# Stepwise changes to a minibinder for an asymmetrical bis(5'-nucleosyl)-tetraphosphatase

Target, the Nitrososphaerota enzyme (possibly one domain of it): MGTEKSAGIVLFRNNLGKNEFLLLNYPQGHWDFVKGKIEQNETSHEAAIRETREETGITNIEFIDGFEESVEYDFRFKKENIHKKVIFFLAKTDRKNIKTISRT

Starting binder, 89 residues: QKKKKKKKKAVWVEIPPVDVDKIMKKLKLSKDNEELYEQLTLMYVAYVVLRKIQPPSLAFIAEEDDDIEPLSPQKFTSKNKFLRKLLKQ

Modelled complex:
């Protein structure tokens, strides 16, 4: 049985007095937060930062203590059973000049 | 055979309003804890949204490759006592 460990981030900003979450909208139409596999010699916080930079270019990240929320599940992929765990953190960015998109 | 690489898009989504008074009452918090109060409100909304969208992440994996078969339901674990309390009642 294989094991995958990933780190994800609930990244928010305050835009004109309103808090907004950063979400990814996938081509299939569904939504998720930024997440990805934790690499060797990398902490889960470091993975969350790296994945955020890779997906969005955002690097100004301040973690909020006290949020560490996990989801675990098993699935089968190409005849291999895999146990997956994703650890999500909460973090703030002060990035300005970001457009708000109400749909899409 | 080359699959066209479809791109996901990063989108800022406004957080829906939360019944702040209900949270304060349920957790027995006062405004003396202004910083804790703001953080707990954000954590609650973050957690609610997180739980709502995770099943679509499994569907996304299965949709991209028919060889993906869910074997168990998702298990959510929170290390935050206040979040667990809010979700129980």
């Amino acid at each position: 049985m294989g094991t995958e460990k990933s780190a994800g981030i609930v990244l928010f900003r305050n835009n004109l007095g309103k808090n907004e979450f950063l979400l990814l909208n996938y081509p299939q139409g569904h939504w998720d937060f930024v997440k990805g596999k934790i690499e060797q010699n990398e902490t889960s916080h470091e993975a969350a930062i790296r994945e955020t930079r890779e997906e969005t270019g955002i690097t100004n990240i301040e973690f909020i203590d006290g949020f560490e929320e996990s989801v675990e599940y098993d699935f089968r992929f190409k005849k291999e059973n895999i146990h997956k765990k994703v650890i999500f953190f909460l973090a703030k960015t002060d990035r300005k000049n970001i457009k708000t998109i109400s749909r899409t | 055979q080359k699959k066209k690489k479809k791109k996901k898009k990063a989108v800022w989504v406004e957080i829906p309003p939360v019944d702040v008074d209900k949270i304060m009452k349920k957790l027995k918090l006062s405004k003396d804890n202004e910083e804790l109060y703001e953080q707990l409100t954000l954590m609650y909304v973050a957690y609610v949204v997180l739980r709502k969208i995770q099943p679509p992440s499994l569907a996304f994996i299965a949709e991209e490759d028919d060889d993906i078969e869910p074997l168990s339901p998702q298990k959510f674990t929170s290390k935050n006592k206040f979040l667990r309390k809010l979700l129980k009642q």

The site consisted mainly of the target's strands. The binder's first strand paired with the target backbone from F21 to N25, its second helix lay over the target's F12, F21, F33, F67 and F88, and its later segments followed the target from S70 to R76. All structures and outcomes were computed rather than measured, with each effect inferred by comparing predicted interfaces.

## Step 1: K7->P/Q39->F/Q54->E

Checked in silico, K7->P/Q39->F/Q54->E looked like a downgrade from the starting design, which remained the current lead. Binder Q54 had hydrogen-bonded to the target's D32. Glutamate gained a salt bridge with target K35 but put like charges together at D32, a possible cost. Binder P7 gained packing against target L24, Y26 and E55, while F39 kept the contact with target I64.

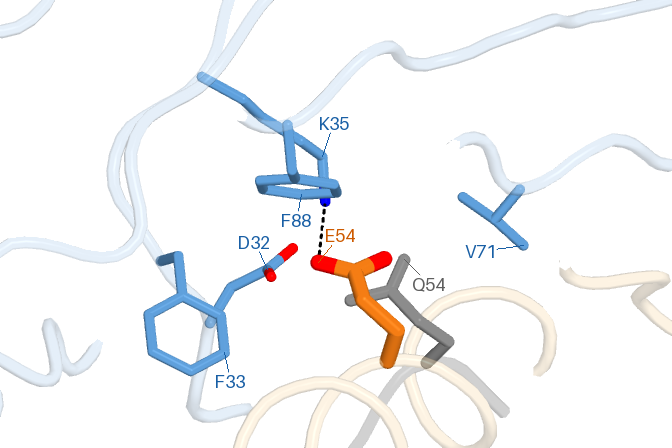
Q54->E near target D32, K35 and F88, with the old side chain gray, the new one orange and target residues blue. Throughout, dashed lines are the polar contacts of just the one model drawn; the text follows the consensus of the predictions, so the two can differ.

## Step 2: K8->L/L71->G/F76->Y

The K8->L/L71->G/F76->Y variant was predicted to perform worse than the current lead. On the binder's first strand, leucine could not keep K8's salt bridge with target E55. Glycine gave up the loop's packing against target D74, F75, R76 and N81, while tyrosine added a hydrogen bond to target E69. Either loss may have contributed.

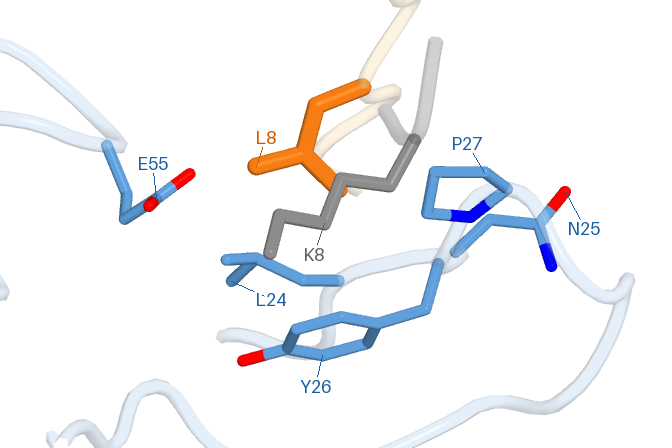
K8->L beside target L24, Y26 and E55.

## Step 3: K8->R/F60->R/F76->V

With K8->R/F60->R/F76->V, the modelled complex was less stable. Arginine at binder position 8 preserved the salt bridge with target E55, and V76 still met target V71. In the second helix, R60 lost phenylalanine's contact with target Q28 and found no steady partner, although its share of the decline was unclear.

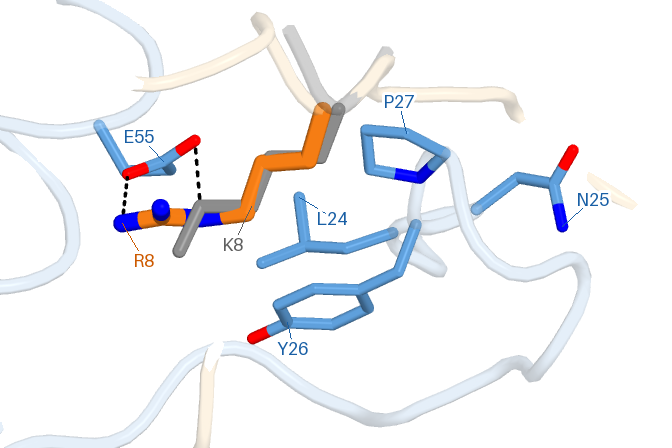
K8->R beside target Y26, P27 and E55.

## Step 4: W12->F

Predicted affinity following W12->F was maintained, and the lead stayed unchanged. The smaller ring on the first strand lost the target's L11 and F12 but retained its L22, I58, I98 and others. Either aromatic residue apparently filled this largely hydrophobic site adequately.

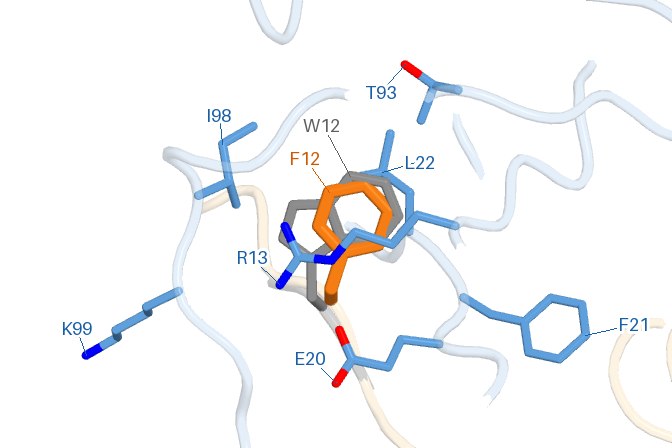
W12->F among target F21, L22, T93 and I98.

## Step 5: K3->G/L50->I/E63->R

Adding K3->G/L50->I/E63->R was expected to tighten binding, and this variant became the current lead. In the second helix, L50 had touched the target's F33 and F88; isoleucine also reached its V10, F67 and E69. Binder positions 3 and 63 had no steady contacts before or after, so a closer hydrophobic fit was a plausible, though unisolated, cause.

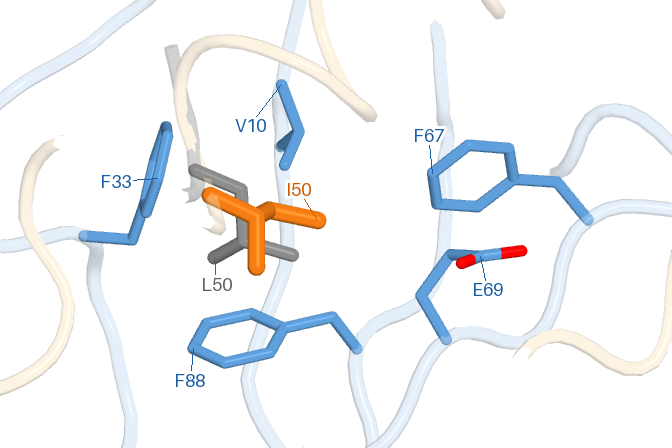
L50->I among target V10, F33, F67, E69 and F88.

## Step 6: F76->Q

In silico, F76->Q made no clear difference and was not kept. On the binder's third strand, glutamine preserved the contact with target V71 and added a hydrogen bond to target E69. An aromatic ring seemed unnecessary here.

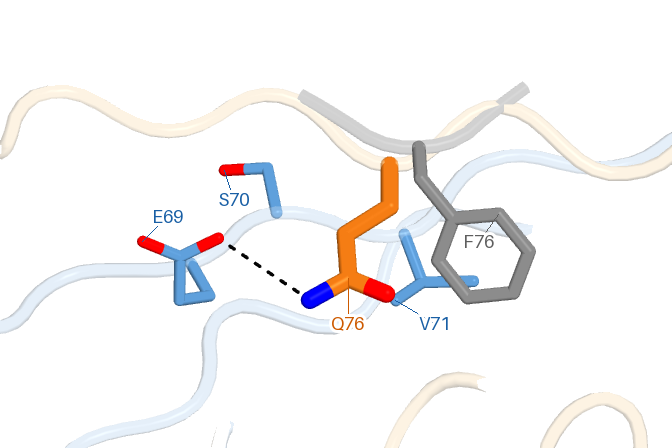
F76->Q beside target E69, S70 and V71.

## Step 7: V13->A/V45->T/K79->L

The V13->A/V45->T/K79->L variant was predicted to perform on par with the current lead, which was retained. Alanine lost packing against target F21 and L23 but kept the backbone hydrogen bond to F21. Threonine held target F21 but lost F12, and leucine surrendered all contact with target E68, including a salt bridge. Together, these losses appeared tolerable.

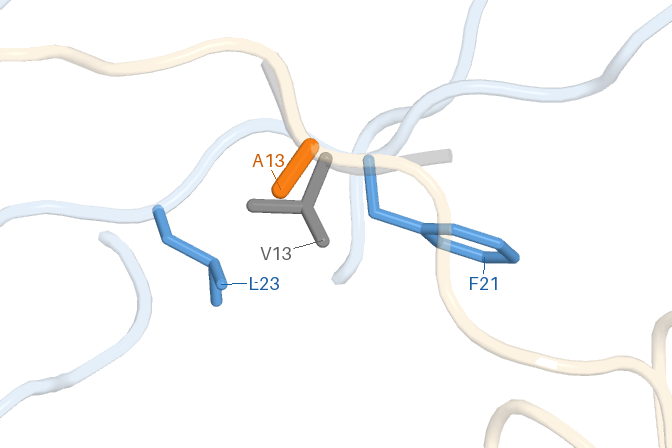
V13->A beside target F21 and L23.

## Step 8: L71->A

With L71->A, the modelled complex was about as stable as before, so leucine stayed. Alanine no longer reached the target's F75, R76 or N81 but preserved the backbone hydrogen bond with its D74. The large side chain in this loop therefore seemed dispensable.

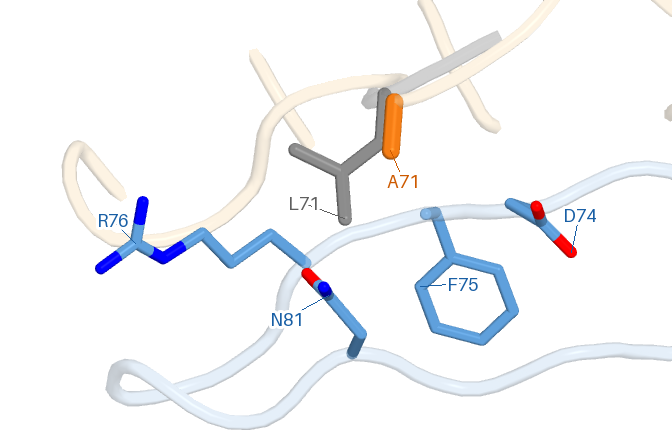
L71->A near target D74, F75, R76 and N81.

## Step 9: S78->V

Predicted affinity increased following S78->V, which entered the current lead. Serine had hydrogen-bonded to the target's E69. Valine rested against that glutamate, and the binder backbone at positions 78, 79 and 80 now hydrogen-bonded to it. The branched side chain may have favored a loop shape that presented backbone amides to the carboxylate.

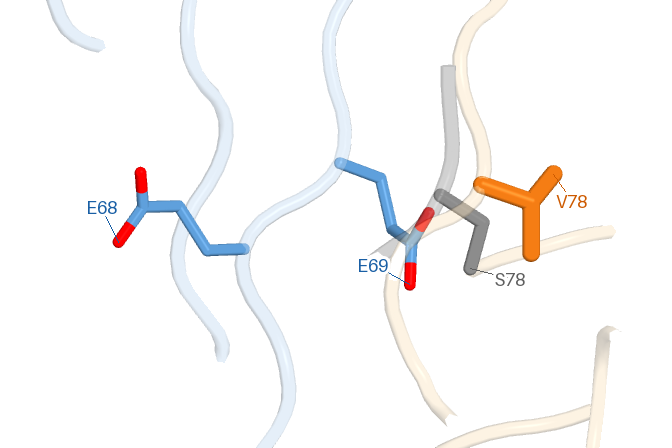
S78->V beside target E68 and E69.

## Step 10: K7->P/F60->T/I68->F

Adding K7->P/F60->T/I68->F was expected to strengthen binding, and all three were carried forward. Binder K7 had only grazed the target, whereas proline nestled against its L24, Y26, E55 and T100. Neighboring K8 lost its salt bridge with target E55 but gained a backbone hydrogen bond to target N25. Threonine settled against target H30, and phenylalanine added target F75 to the existing F77 contact. Proline had also appeared in the unfavorable step 1, so it did not guarantee a gain.

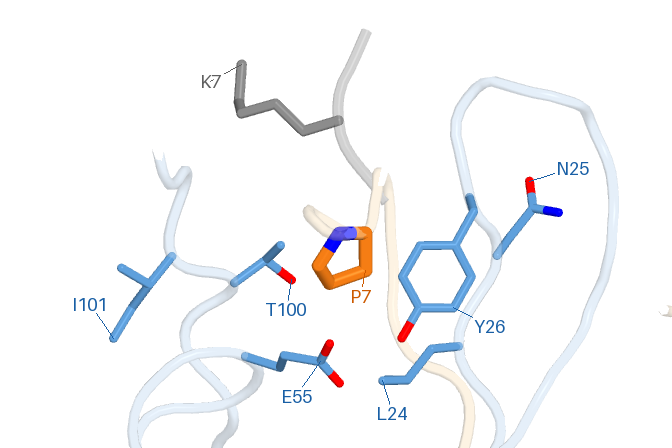
K7->P near target L24, Y26, E55 and T100, with the old binder laid onto the new pose.

## Step 11: P7->K/I15->M/I61->E

Checked in silico, P7->K/I15->M/I61->E looked like a setback and was dropped. Restoring lysine removed proline's packing, a plausible cost, although binder K8 regained its salt bridge with target E55. Methionine kept isoleucine's contacts with target F12 and N19. Glutamate traded target H30 for a hydrogen bond to Y73 and a salt bridge with K84.

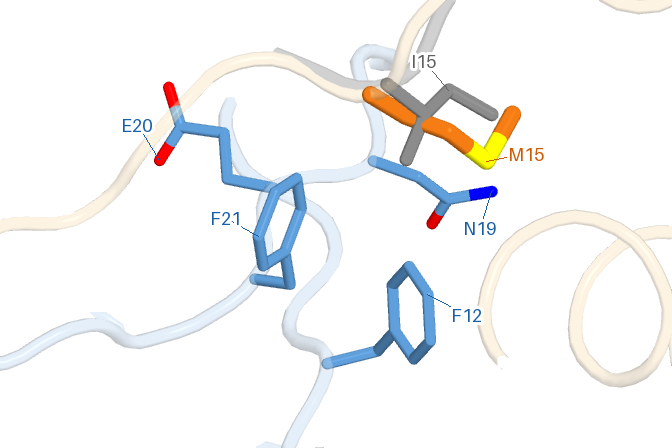
I15->M beside target F12, N19, E20 and F21.

## Step 12: Y47->G/S57->K/S72->I

The Y47->G/S57->K/S72->I variant was predicted to perform far worse than the current lead. Binder S57 had hydrogen-bonded to target D32 and the backbone of W31; lysine merely brushed target H30. Isoleucine lost S72's hydrogen bonds to the target's D74 backbone. Binder Y47 had made little contact, but glycine may have destabilized its helix. The three effects could not be separated.

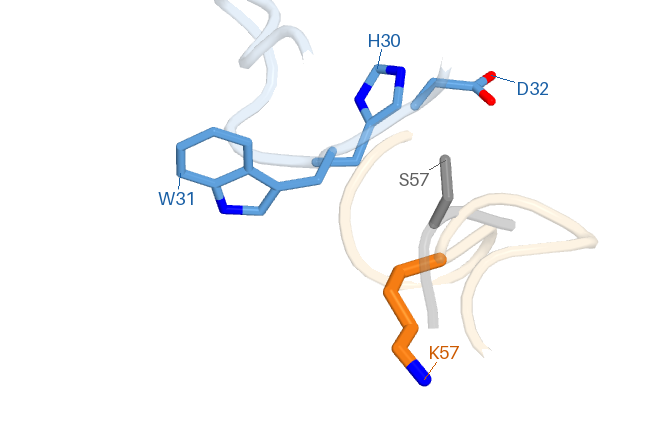
S57->K near target H30, W31 and D32.

## Step 13: K8->E

With K8->E, the modelled complex was much less stable. Glutamate kept lysine's contacts with the target's N25, Y26 and P27, so these did not explain the drop. Repulsion from nearby target E55 was one possibility. Farther away, binder Q54 and S57 lost hydrogen bonds to target K35 and W31, respectively.

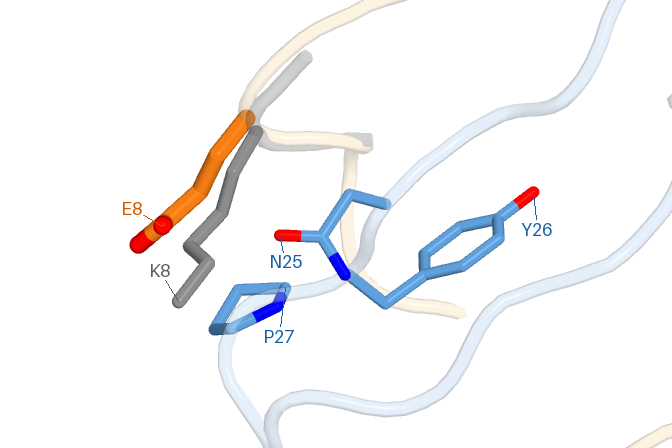
K8->E beside target N25, Y26 and P27.

## Step 14: K2->Y/K8->E/W12->F

Predicted affinity decreased following K2->Y/K8->E/W12->F, and the lead was retained. Tyrosine gave a previously unengaged binder position contacts with target E4, F75, F77 and I82. Phenylalanine kept most of tryptophan's neighbors, while glutamate lost target Y26. Given their separate results, K8->E was a likelier cause than W12->F.

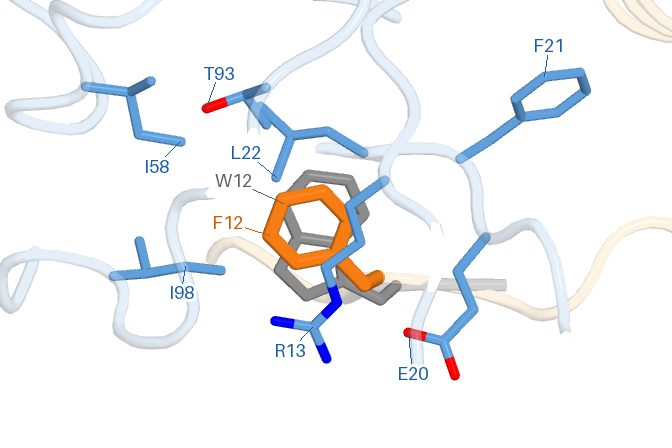
W12->F among target F21, L22, I58 and I98.

## Step 15: K8->E/I53->V/T77->E

Adding K8->E/I53->V/T77->E was expected to weaken binding greatly. Binder E8 again kept lysine's contacts. In the second helix, valine exchanged target L23 for D32 while holding F33. Binder E77 stayed paired with the target's S70 backbone but brought negative charge near its E72. K8->E alone had already produced a large drop, leaving the other changes' costs uncertain.

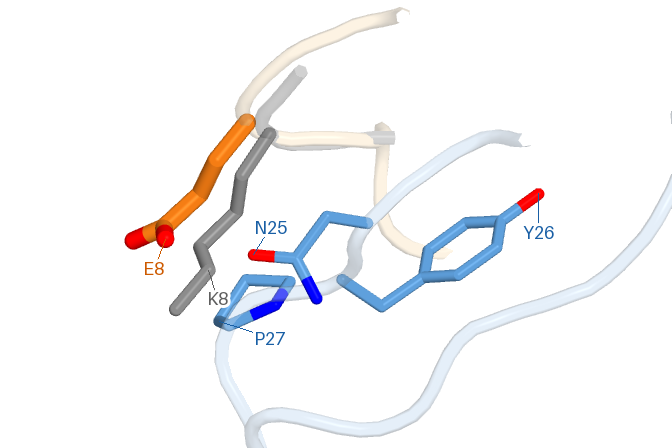
K8->E near target N25, Y26 and P27.

## Step 16: E69->Y

In silico, E69->Y looked like a downgrade and was not kept. On the binder's second strand, tyrosine retained the backbone hydrogen bond with target R76 and lay against it, but could not form glutamate's salt bridge. Charge pairing apparently suited this position better.

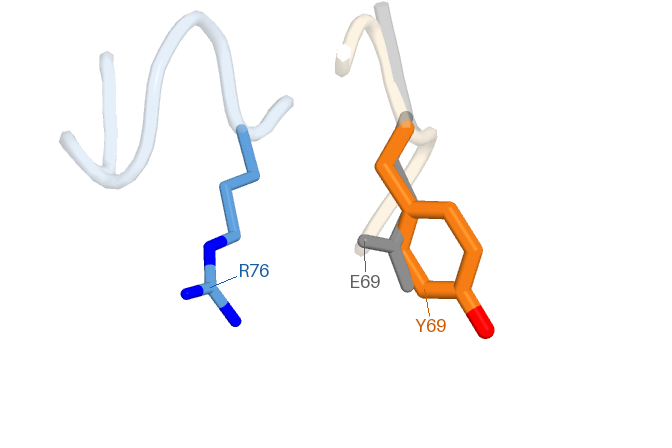
E69->Y beside target R76.

## Step 17: P7->Y/Q39->I/T60->N

The P7->Y/Q39->I/T60->N variant was predicted to perform worse than the current lead. Tyrosine lost proline's packing and only skimmed target P27, while binder K8 again lost its backbone bond to target N25. Isoleucine and asparagine loosened contact with target I64 and H30, respectively. Any of these losses could have contributed.

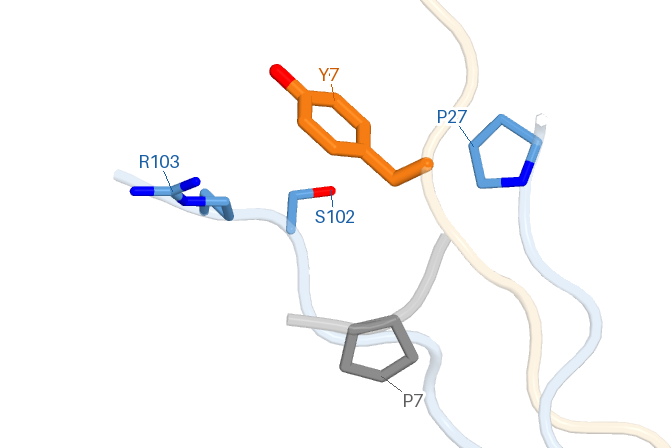
P7->Y near target P27, S102 and R103, with the old binder laid onto the new pose.

## The final design

The best design was the lead from step 10, carrying K3->G/K7->P/L50->I/F60->T/E63->R/I68->F/S78->V. It was predicted to bind far better than the starting design, through a confidently modelled interface.

Final binder: QKGKKKPKKAVWVEIPPVDVDKIMKKLKLSKDNEELYEQLTLMYVAYVVIRKIQPPSLATIAREDDDFEPLSPQKFTVKNKFLRKLLKQ

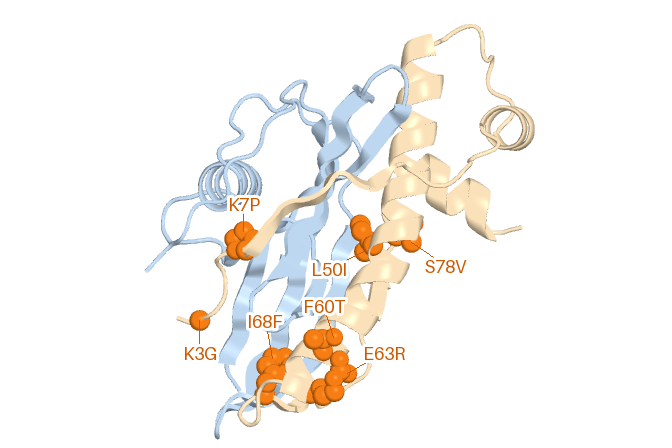
The final complex, with the target pale blue, the binder pale orange and side chains that differ from the start as orange spheres.

## What the predictions favor

The predictions favored backbone pairing along target F21 to N25 and S70 to R76, with hydrophobic helix residues such as binder L42, V49, I50 and I53 covering the aromatic patch. Single changes supported valine at binder position 78, glutamate at 69 opposite target R76, and lysine over glutamate at 8. Binder position 12 accepted tryptophan or phenylalanine, 71 accepted alanine, and 76 accepted glutamine.

Evidence from combined changes was less certain. It favored proline at binder position 7, isoleucine at 50, threonine at 60 and phenylalanine at 68, along with keeping the hydrogen-bonding Q54, S57 and S72. The clearest feature to avoid was glutamate at binder position 8. Acidic side chains facing target D32 or E72, and glycine within the second helix, also appeared only in variants predicted to bind more weakly.